The target is an endoflagellar protein from Chloroflexota.

Target sequence: MIKLTRLNGSELWVNADLIEFLEATPDTVISLVDGKKIVVADPPERVVAAIIAYWRQINAVPRRFTYAERGHGEPNASGQSQPAPQEG

Starting nanobody (numbered sequentially, not by an antibody scheme): EVQLVESGGRLVRTGGSLRLSCAASGSLDSFVFVGWFRQAPGKEREVVALIFKGGSFTWHADFVKGRFTISRDNAKNTVYLQMNSLKPEDTAVYYCAAKDPGERGFYWGQGTQVTVSS

Modelled complex:
Amino acid sequence: MIKLTRLNGSELWVNADLIEFLEATPDTVISLVDGKKIVVADPPERVVAAIIAYWRQINAVPRRFTYAERGHGEPNASGQSQPAPQEG
Amino acid sequence: EVQLVESGGRLVRTGGSLRLSCAASGSLDSFVFVGWFRQAPGKEREVVALIFKGGSFTWHADFVKGRFTISRDNAKNTVYLQMNSLKPEDTAVYYCAAKDPGERGFYWGQGTQVTVSS
């Protein structure tokens, strides 16, 4: 969840995984995957920064890993030391 | 099935320029955003730049401040990273990544090595 601000100054918590795209017309409009649109006071750059911060927070908890051995034997960045292949 | 193929990584001198390409197998507009991440040896993977759906919104990490520019060509389903004023600390494997709406994970390319020599 990311915290954003409505035009009236009230807080709004948005599930960043459901965001499909952003528009500036001229207010920031967030479109969700279900077609719902949300107008926020945050500039688009701040919304993007909040989304990135959310991803880093998820990545600090156990994350989906990619293995490096598939092409060149290089290890993954975080938490992945074994060479086992990724399965779905 | 989404496939991302990076190209353009090579050895360059400090102060040099390089353009990376990421070709996607599908429409770029199916993703929330497409971007570039990098991973130096012994470091965690970090976000470098993102280009949002529609192509009008971009984000760049502070450490590439004014040196790197992300862009896209919708006709070619390709995202670019123009890298100028390269420094040795930019040495890393650069990965293209794409995010589906409603999904938590990313699609990753294989990576392209960029090496900046002093």

All structures and binding effects here are computed predictions, and none has been measured.

## Trial 1: position 53

Relative to the baseline, which for now is the starting design, asparagine in place of Lys53 makes the predicted interaction neither stronger nor weaker. This CDR2 edit trades a long, positively charged side chain for a short, neutral amide. Neither version can be placed on the target with confidence, so there are no contacts to compare. Lys53 stays.

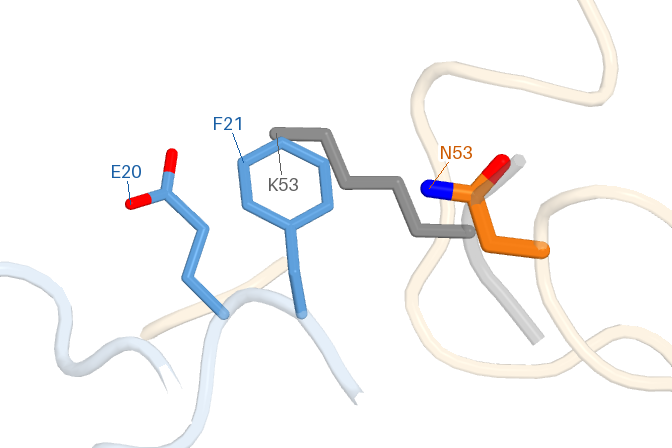
Asparagine (orange) in place of Lys53 (gray), with target residues Glu20 and Phe21 in blue. Throughout, dashed lines are the polar contacts of just the one model drawn; the description keeps to bonds found in a majority of the models.

## Trial 2: positions 57 and 103

If the binder takes on tyrosine in place of Phe57 and serine in place of Glu103, its engagement with the target is predicted to improve. There is now a credible pose, in which Tyr57 of CDR2 rests against the target's Leu22, Pro44 and Val48, while Ser103 of CDR3 just grazes target Asp17.

An aromatic ring suits that nonpolar patch, although phenylalanine already offered one. Removing a negative charge near the aspartate may also relieve repulsion. The two effects cannot be separated, and both edits go into the new baseline.

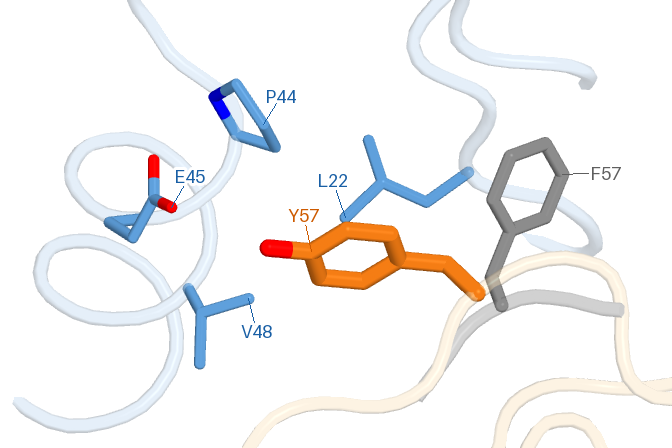
Tyrosine in place of Phe57 near target Leu22, Pro44, Glu45 and Val48, with the old binder overlaid on the new pose.

## Trial 3: positions 50 and 56

When you put tyrosine in place of Leu50 and valine in place of Ser56, both in CDR2, predicted affinity falls sharply. In the baseline, Leu50 leans on target Trp55, and Ser56 hydrogen bonds to the backbone of target Leu22. The variant has no reliable pose. Valine lacks the hydroxyl for that bond and tyrosine may crowd the tryptophan, so either could be responsible. Neither is kept.

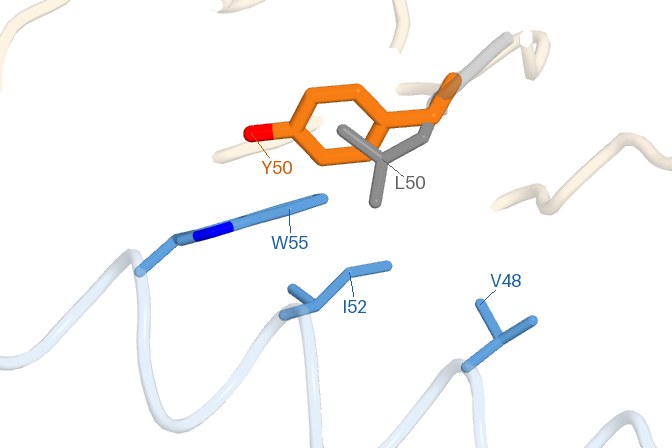
Tyrosine in place of Leu50, with target Val48, Ile52 and Trp55.

## Trial 4: positions 57 and 103

With glycine in place of Tyr57 and isoleucine in place of Ser103, predicted binding falls, and the binder's placement becomes uncertain. Glycine leaves no side chain to cover the target's Leu22, Pro44 and Val48, while isoleucine puts a greasy group where serine brushed target Asp17. Losing the ring looks like the larger cost, but a paired edit cannot establish that. The baseline stands.

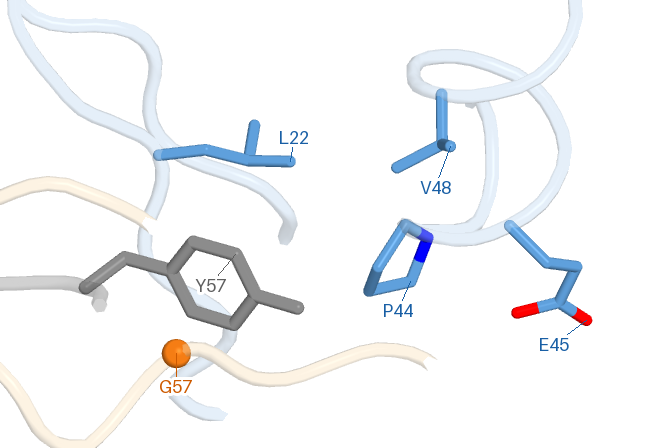
Glycine in place of Tyr57, with target Leu22, Pro44, Glu45 and Val48.

## Trial 5: positions 56 and 99

Compared with the baseline, arginine in place of Ser56 plus valine in place of Lys99 makes the modelled interaction weaker. Both original residues make polar contacts: Ser56 with the backbone of target Leu22, and Lys99, in CDR3, through a salt bridge to target Asp17. Valine cannot pair with a charge, and arginine is probably too long to stand in for serine. No dependable pose emerges to show which matters more, and both edits are dropped.

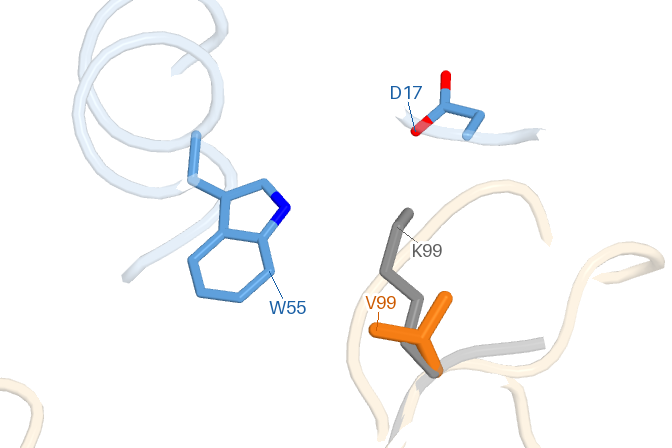
Valine in place of Lys99 near target Asp17 and Trp55, with the variant overlaid on the earlier pose.

## Trial 6: position 32

If the binder carries isoleucine in place of Val32, its engagement is expected to be preserved. Either side chain at this CDR1 position sits against target Glu20, so the extra carbon seems to add little. A salt bridge appears elsewhere, between binder Lys65 and target Glu45, without improving the outcome. Val32 remains.

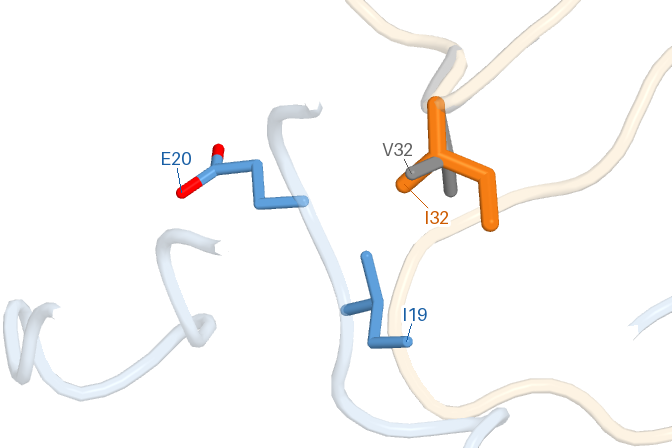
Isoleucine in place of Val32 near target Ile19 and Glu20, with the old binder overlaid on the new pose.

## Trial 7: position 33

When you put leucine in place of Phe33, predicted affinity rises. This CDR1 residue contacts target Trp55 before and after, but the pose shifts: binder Phe52 gains packing against target Ile51, while binder Phe106 gives up target Val61.

A plausible reading is that the smaller leucine keeps a hydrophobic surface against the tryptophan while letting CDR2 settle more snugly. Leu33 joins the baseline.

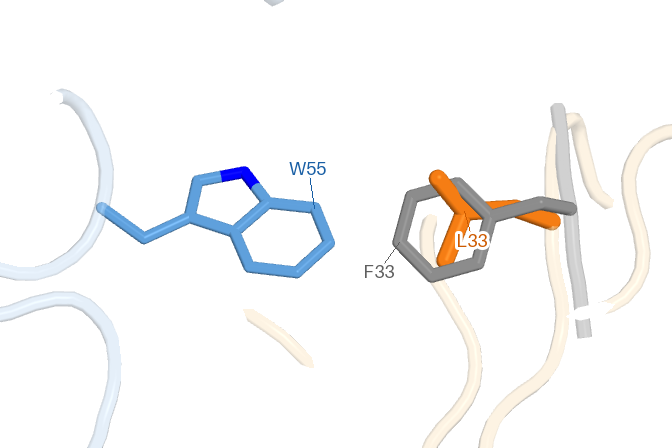
Leucine in place of Phe33, with target Trp55.

## Trial 8: position 106

With tyrosine in place of Phe106, computed binding falls. Phe106 in CDR3 lies against the target's Trp55 and Ala60, and tyrosine keeps only the tryptophan. As the pose moves, binder Gly102 loses its backbone hydrogen bond to target Asp17, and binder Arg104 and Trp108 come away from target Ile58 and Val61, respectively. The added hydroxyl may fit poorly in these nonpolar surroundings. Phe106 is retained.

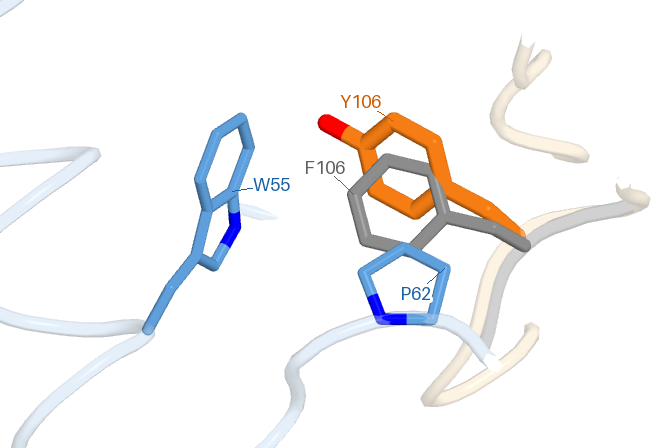
Tyrosine in place of Phe106 near target Trp55 and Pro62, with the old binder overlaid on the new pose.

## Trial 9: position 53

Relative to the current baseline, asparagine in place of Lys53 makes the predicted interaction stronger. Lysine packs against the target's Glu20 and Phe21 and forms a salt bridge with the glutamate. Asparagine keeps the packing and exchanges the bridge for hydrogen bonding to Glu20, both backbone to backbone and through a side chain. The pose adjusts, and binder Val32 reaches target Ile19.

The shorter residue probably lets CDR2 draw up against this target strand. The same edit makes no difference in trial 1, so its value evidently depends on the rest of the binder. Asn53 is carried forward.

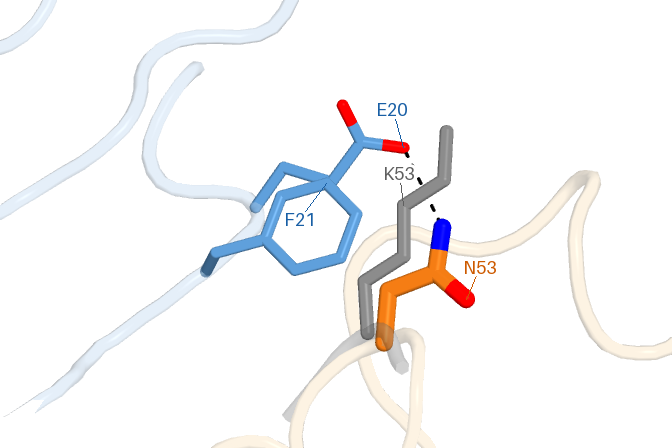
Asparagine in place of Lys53 near target Glu20 and Phe21, with the old binder overlaid on the new pose.

## Trial 10: position 106

If the binder takes on histidine in place of Phe106, its engagement is expected to suffer. In this baseline, phenylalanine covers the target's Trp55, Ala60 and Val61, whereas histidine only skims Trp55. In the shifted pose, binder Phe37 picks up that tryptophan, but binder Arg45 and Trp108 lose target Val61, and the bond from binder Gly102 to target Asp17 breaks. As with tyrosine, a more polar ring seems ill suited here, and the edit is discarded.

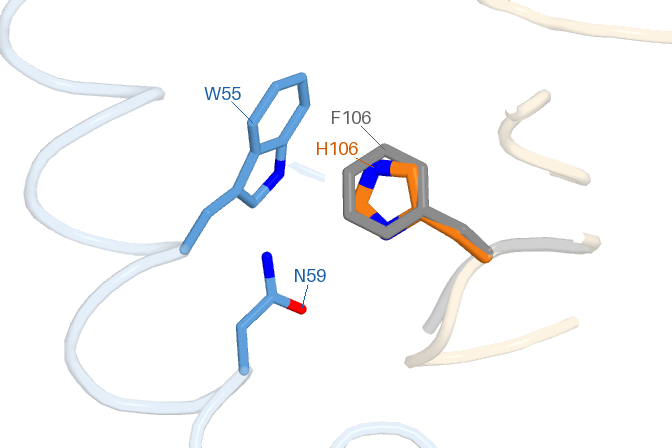
Histidine in place of Phe106 near target Trp55 and Asn59, with the old binder overlaid on the new pose.

## Trial 11: position 107

When you put aspartate in place of Tyr107, predicted affinity holds. Although it is next to binder Phe106 in CDR3, this position makes no lasting contact with the target in either form. That probably explains why such a large chemical change has so little effect. The baseline is unchanged.

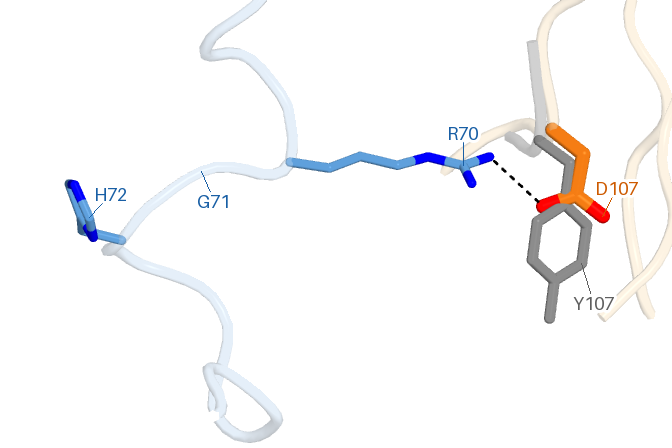
Aspartate in place of Tyr107, with target Arg70, Gly71 and His72.

## Trial 12: position 105

With alanine in place of Gly105, modelled binding stays level. The CDR3 glycine only brushes target Glu74, and alanine has no consistent partner. The pose shifts, with binder Lys99 moving its packing from target Asp17 to target Trp55. The loop appears to accept a methyl group without profiting from it, so Gly105 stays.

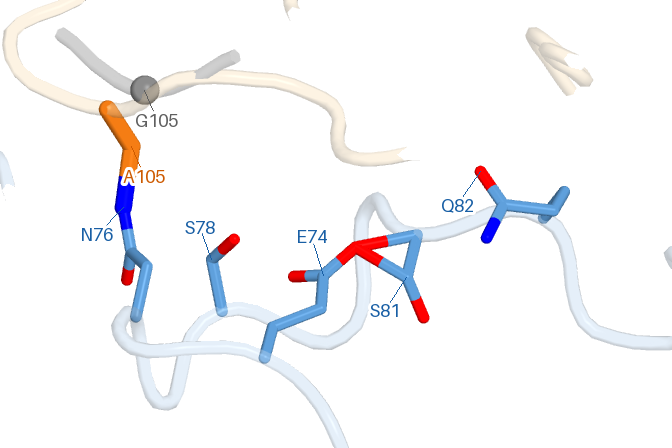
Alanine in place of Gly105, with target Glu74, Asn76, Ser78, Ser81 and Gln82.

## Trial 13: positions 57 and 99

Against the baseline, leucine in place of Tyr57 together with tyrosine in place of Lys99 makes the predicted interaction much weaker. Leucine still reaches target Leu22 but misses Pro44 and Val48. Tyr99 hydrogen bonds to target Asp17 and leans on target Trp55, but cannot reproduce the salt bridge.

The pose changes, bringing binder Pro101 and Arg104 onto target Asp17, while binder Asn53 loses its hydrogen bonds to target Glu20 and binder Val32 leaves target Ile19. The new CDR3 contacts apparently cannot offset a loosened CDR2, though neither edit can be blamed alone. Both are dropped.

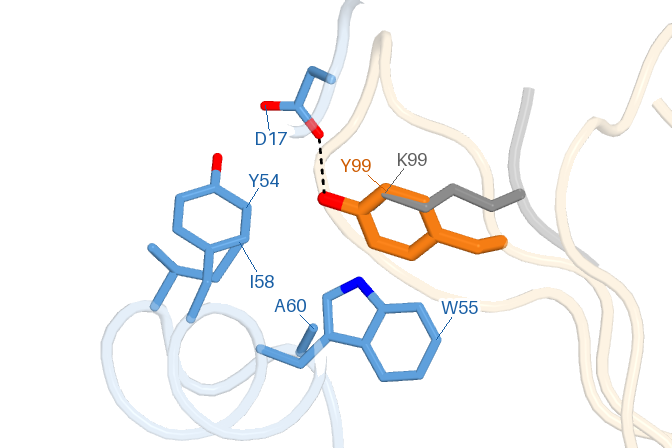
Tyrosine in place of Lys99, with target Asp17, Tyr54, Trp55, Ile58 and Ala60.

## Trial 14: position 104

If the binder has glutamate in place of Arg104, its engagement is predicted to stay about the same. The CDR3 arginine rests on target Ile58, while glutamate makes only glancing contact with the target's Asp17, Ile58 and Ala60. Binder Val32 also loses target Ile19, and binder Gly102 its bond to target Asp17. The contacts do not explain why these losses are tolerated. Arg104 is kept.

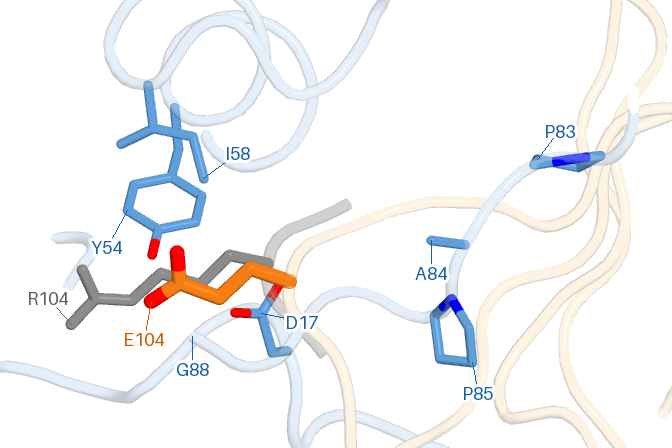
Glutamate in place of Arg104, with target residues including Asp17, Tyr54 and Ile58.

## Trial 15: position 107

When you put serine in place of Tyr107, computed affinity holds. Like the tyrosine, serine finds no steady partner on the target. Binder Lys99 gains packing against target Trp55, with no evident benefit, and the edit is not adopted.

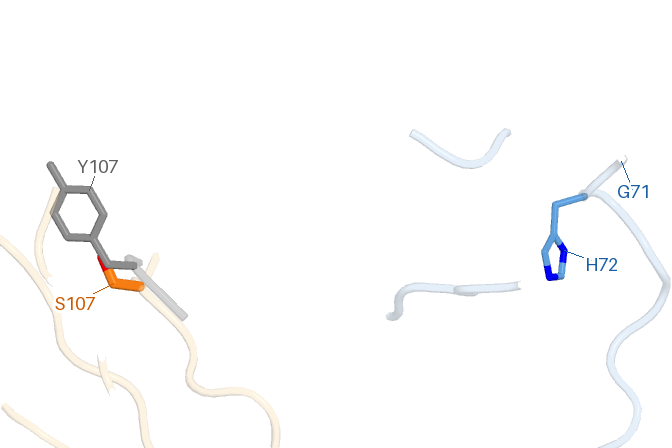
Serine in place of Tyr107, with target Gly71 and His72.

## Trial 16: position 56

With phenylalanine in place of Ser56, predicted binding falls steeply. Serine tucks against target Phe21 and hydrogen bonds to the backbone of target Leu22, whereas phenylalanine holds no stable contact. The pose shifts, and binder Asn53 loses both its hydrogen bonds and its packing with target Glu20.

Binder Tyr57, Lys99 and Arg104 find new contacts with the target's Glu45 backbone, Trp55 and Asp17, respectively, but these do not compensate. A bulky ring with no hydroxyl probably pushes CDR2 off the strand. Ser56 stays.

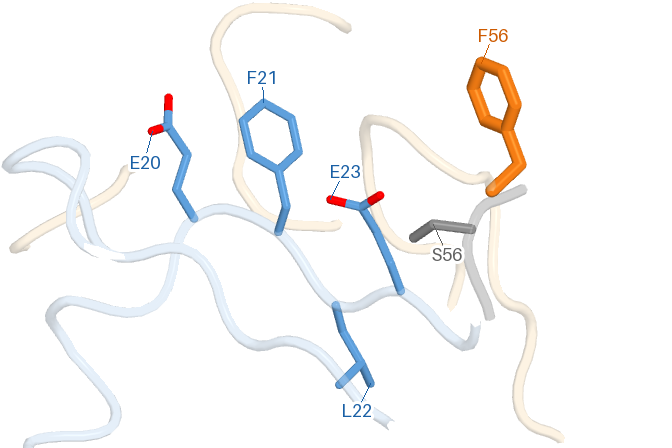
Phenylalanine in place of Ser56, with target Glu20, Phe21, Leu22 and Glu23.

## Trial 17: position 52

Relative to the baseline, leucine in place of Phe52 makes the modelled interaction far weaker. This CDR2 ring sits among the target's Ile19, Leu22, Val48 and Ile51, bridging the strand region and the helix. With leucine, the binder can no longer be placed reliably. Hydrophobicity alone seems insufficient, and the site probably needs the reach and flat surface of the ring. Phe52 is retained.

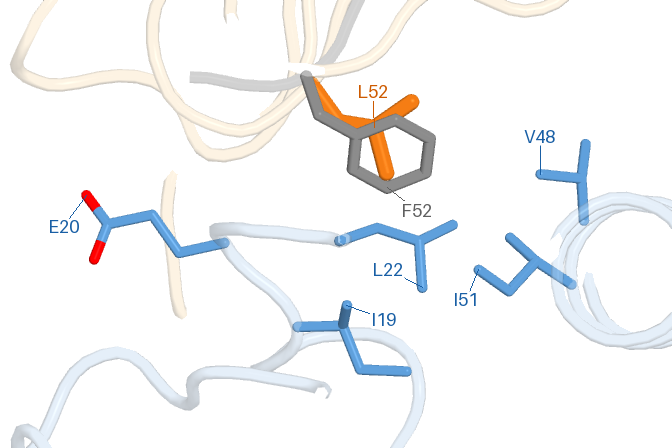
Leucine in place of Phe52 near target Ile19, Glu20, Leu22, Val48 and Ile51, with the variant overlaid on the earlier pose.

## Trial 18: position 104

If the binder takes on proline in place of Arg104, its engagement is expected to be preserved. Packing against target Ile58 gives way to light contact with the target's Asp17, Ile58 and Ala60. Since both a reversed charge and a rigid proline are tolerated, the arginine side chain probably contributes little. The baseline stands.

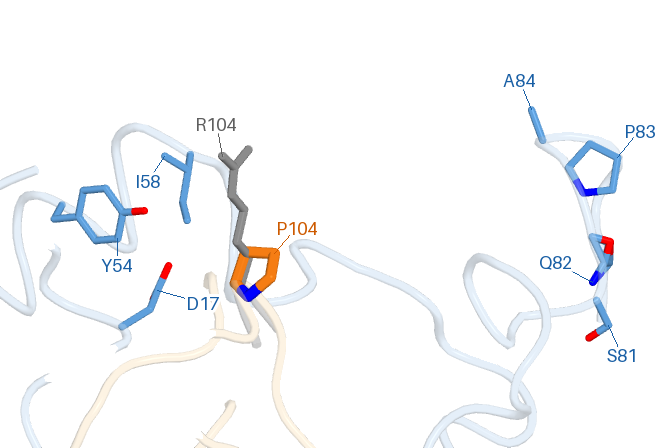
Proline in place of Arg104, with target residues including Asp17, Tyr54 and Ile58.

## Trial 19: position 107

When you put glutamate in place of Tyr107, predicted affinity is about the same. Neither residue engages the target consistently, and binder Lys99 again picks up target Trp55 to no clear effect. Along with aspartate and serine, this suggests that the position lies outside the working interface. Tyr107 remains.

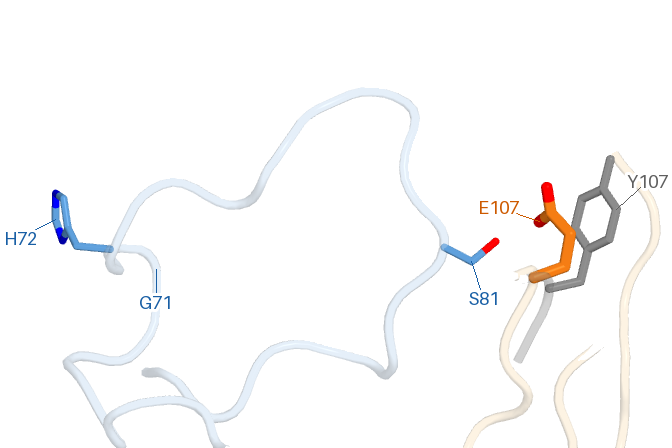
Glutamate in place of Tyr107, with target Gly71, His72 and Ser81.

## The best design and what the target favors

The best design comes from trial 9 and differs from the start by Leu33, Asn53, Tyr57 and Ser103. It is predicted to bind far better than the starting nanobody, although confidence in its interface is only moderate.

Final sequence: EVQLVESGGRLVRTGGSLRLSCAASGSLDSFVLVGWFRQAPGKEREVVALIFNGGSYTWHADFVKGRFTISRDNAKNTVYLQMNSLKPEDTAVYYCAAKDPGSRGFYWGQGTQVTVSS

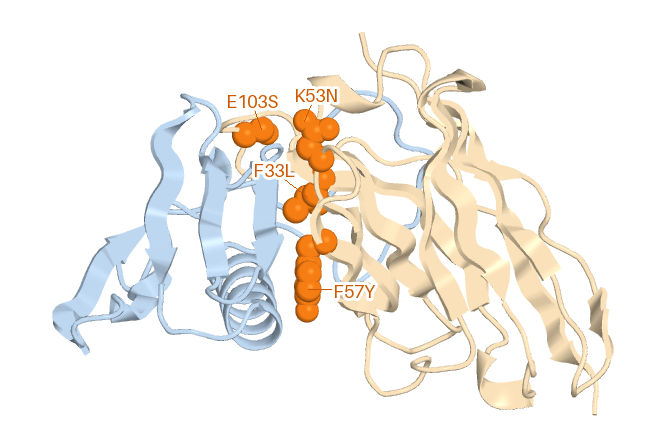
The final complex, with the target in pale blue, the binder in pale orange and the side chains that differ from the start as orange spheres.

The predictions favor a CDR2 that pairs aromatic packing with short polar side chains. Binder Phe52 and Tyr57 cover the nonpolar surface around target Leu22 and Val48, while binder Asn53 and Ser56 hydrogen bond along the target strand from Glu20 to Leu22. The evidence for Tyr57 is less direct, since it is only ever edited alongside another position.

Around target Trp55 and the loop that follows, the predictions favor hydrophobic residues: leucine at binder position 33 and phenylalanine at 106. Binder Leu50 also meets the tryptophan, and framework residues Phe37, Arg45 and Trp108 lie against target Val61. Leu50 looks worth keeping, as does binder Lys99 with its salt bridge to target Asp17, though neither is tested alone.

The edits to avoid, by these predictions, are shrinking Phe52 to leucine, adding bulk at position 56 and putting a more polar ring at 106. Binder positions 32, 104, 105 and 107 tolerate the replacements tried, with no predicted gain.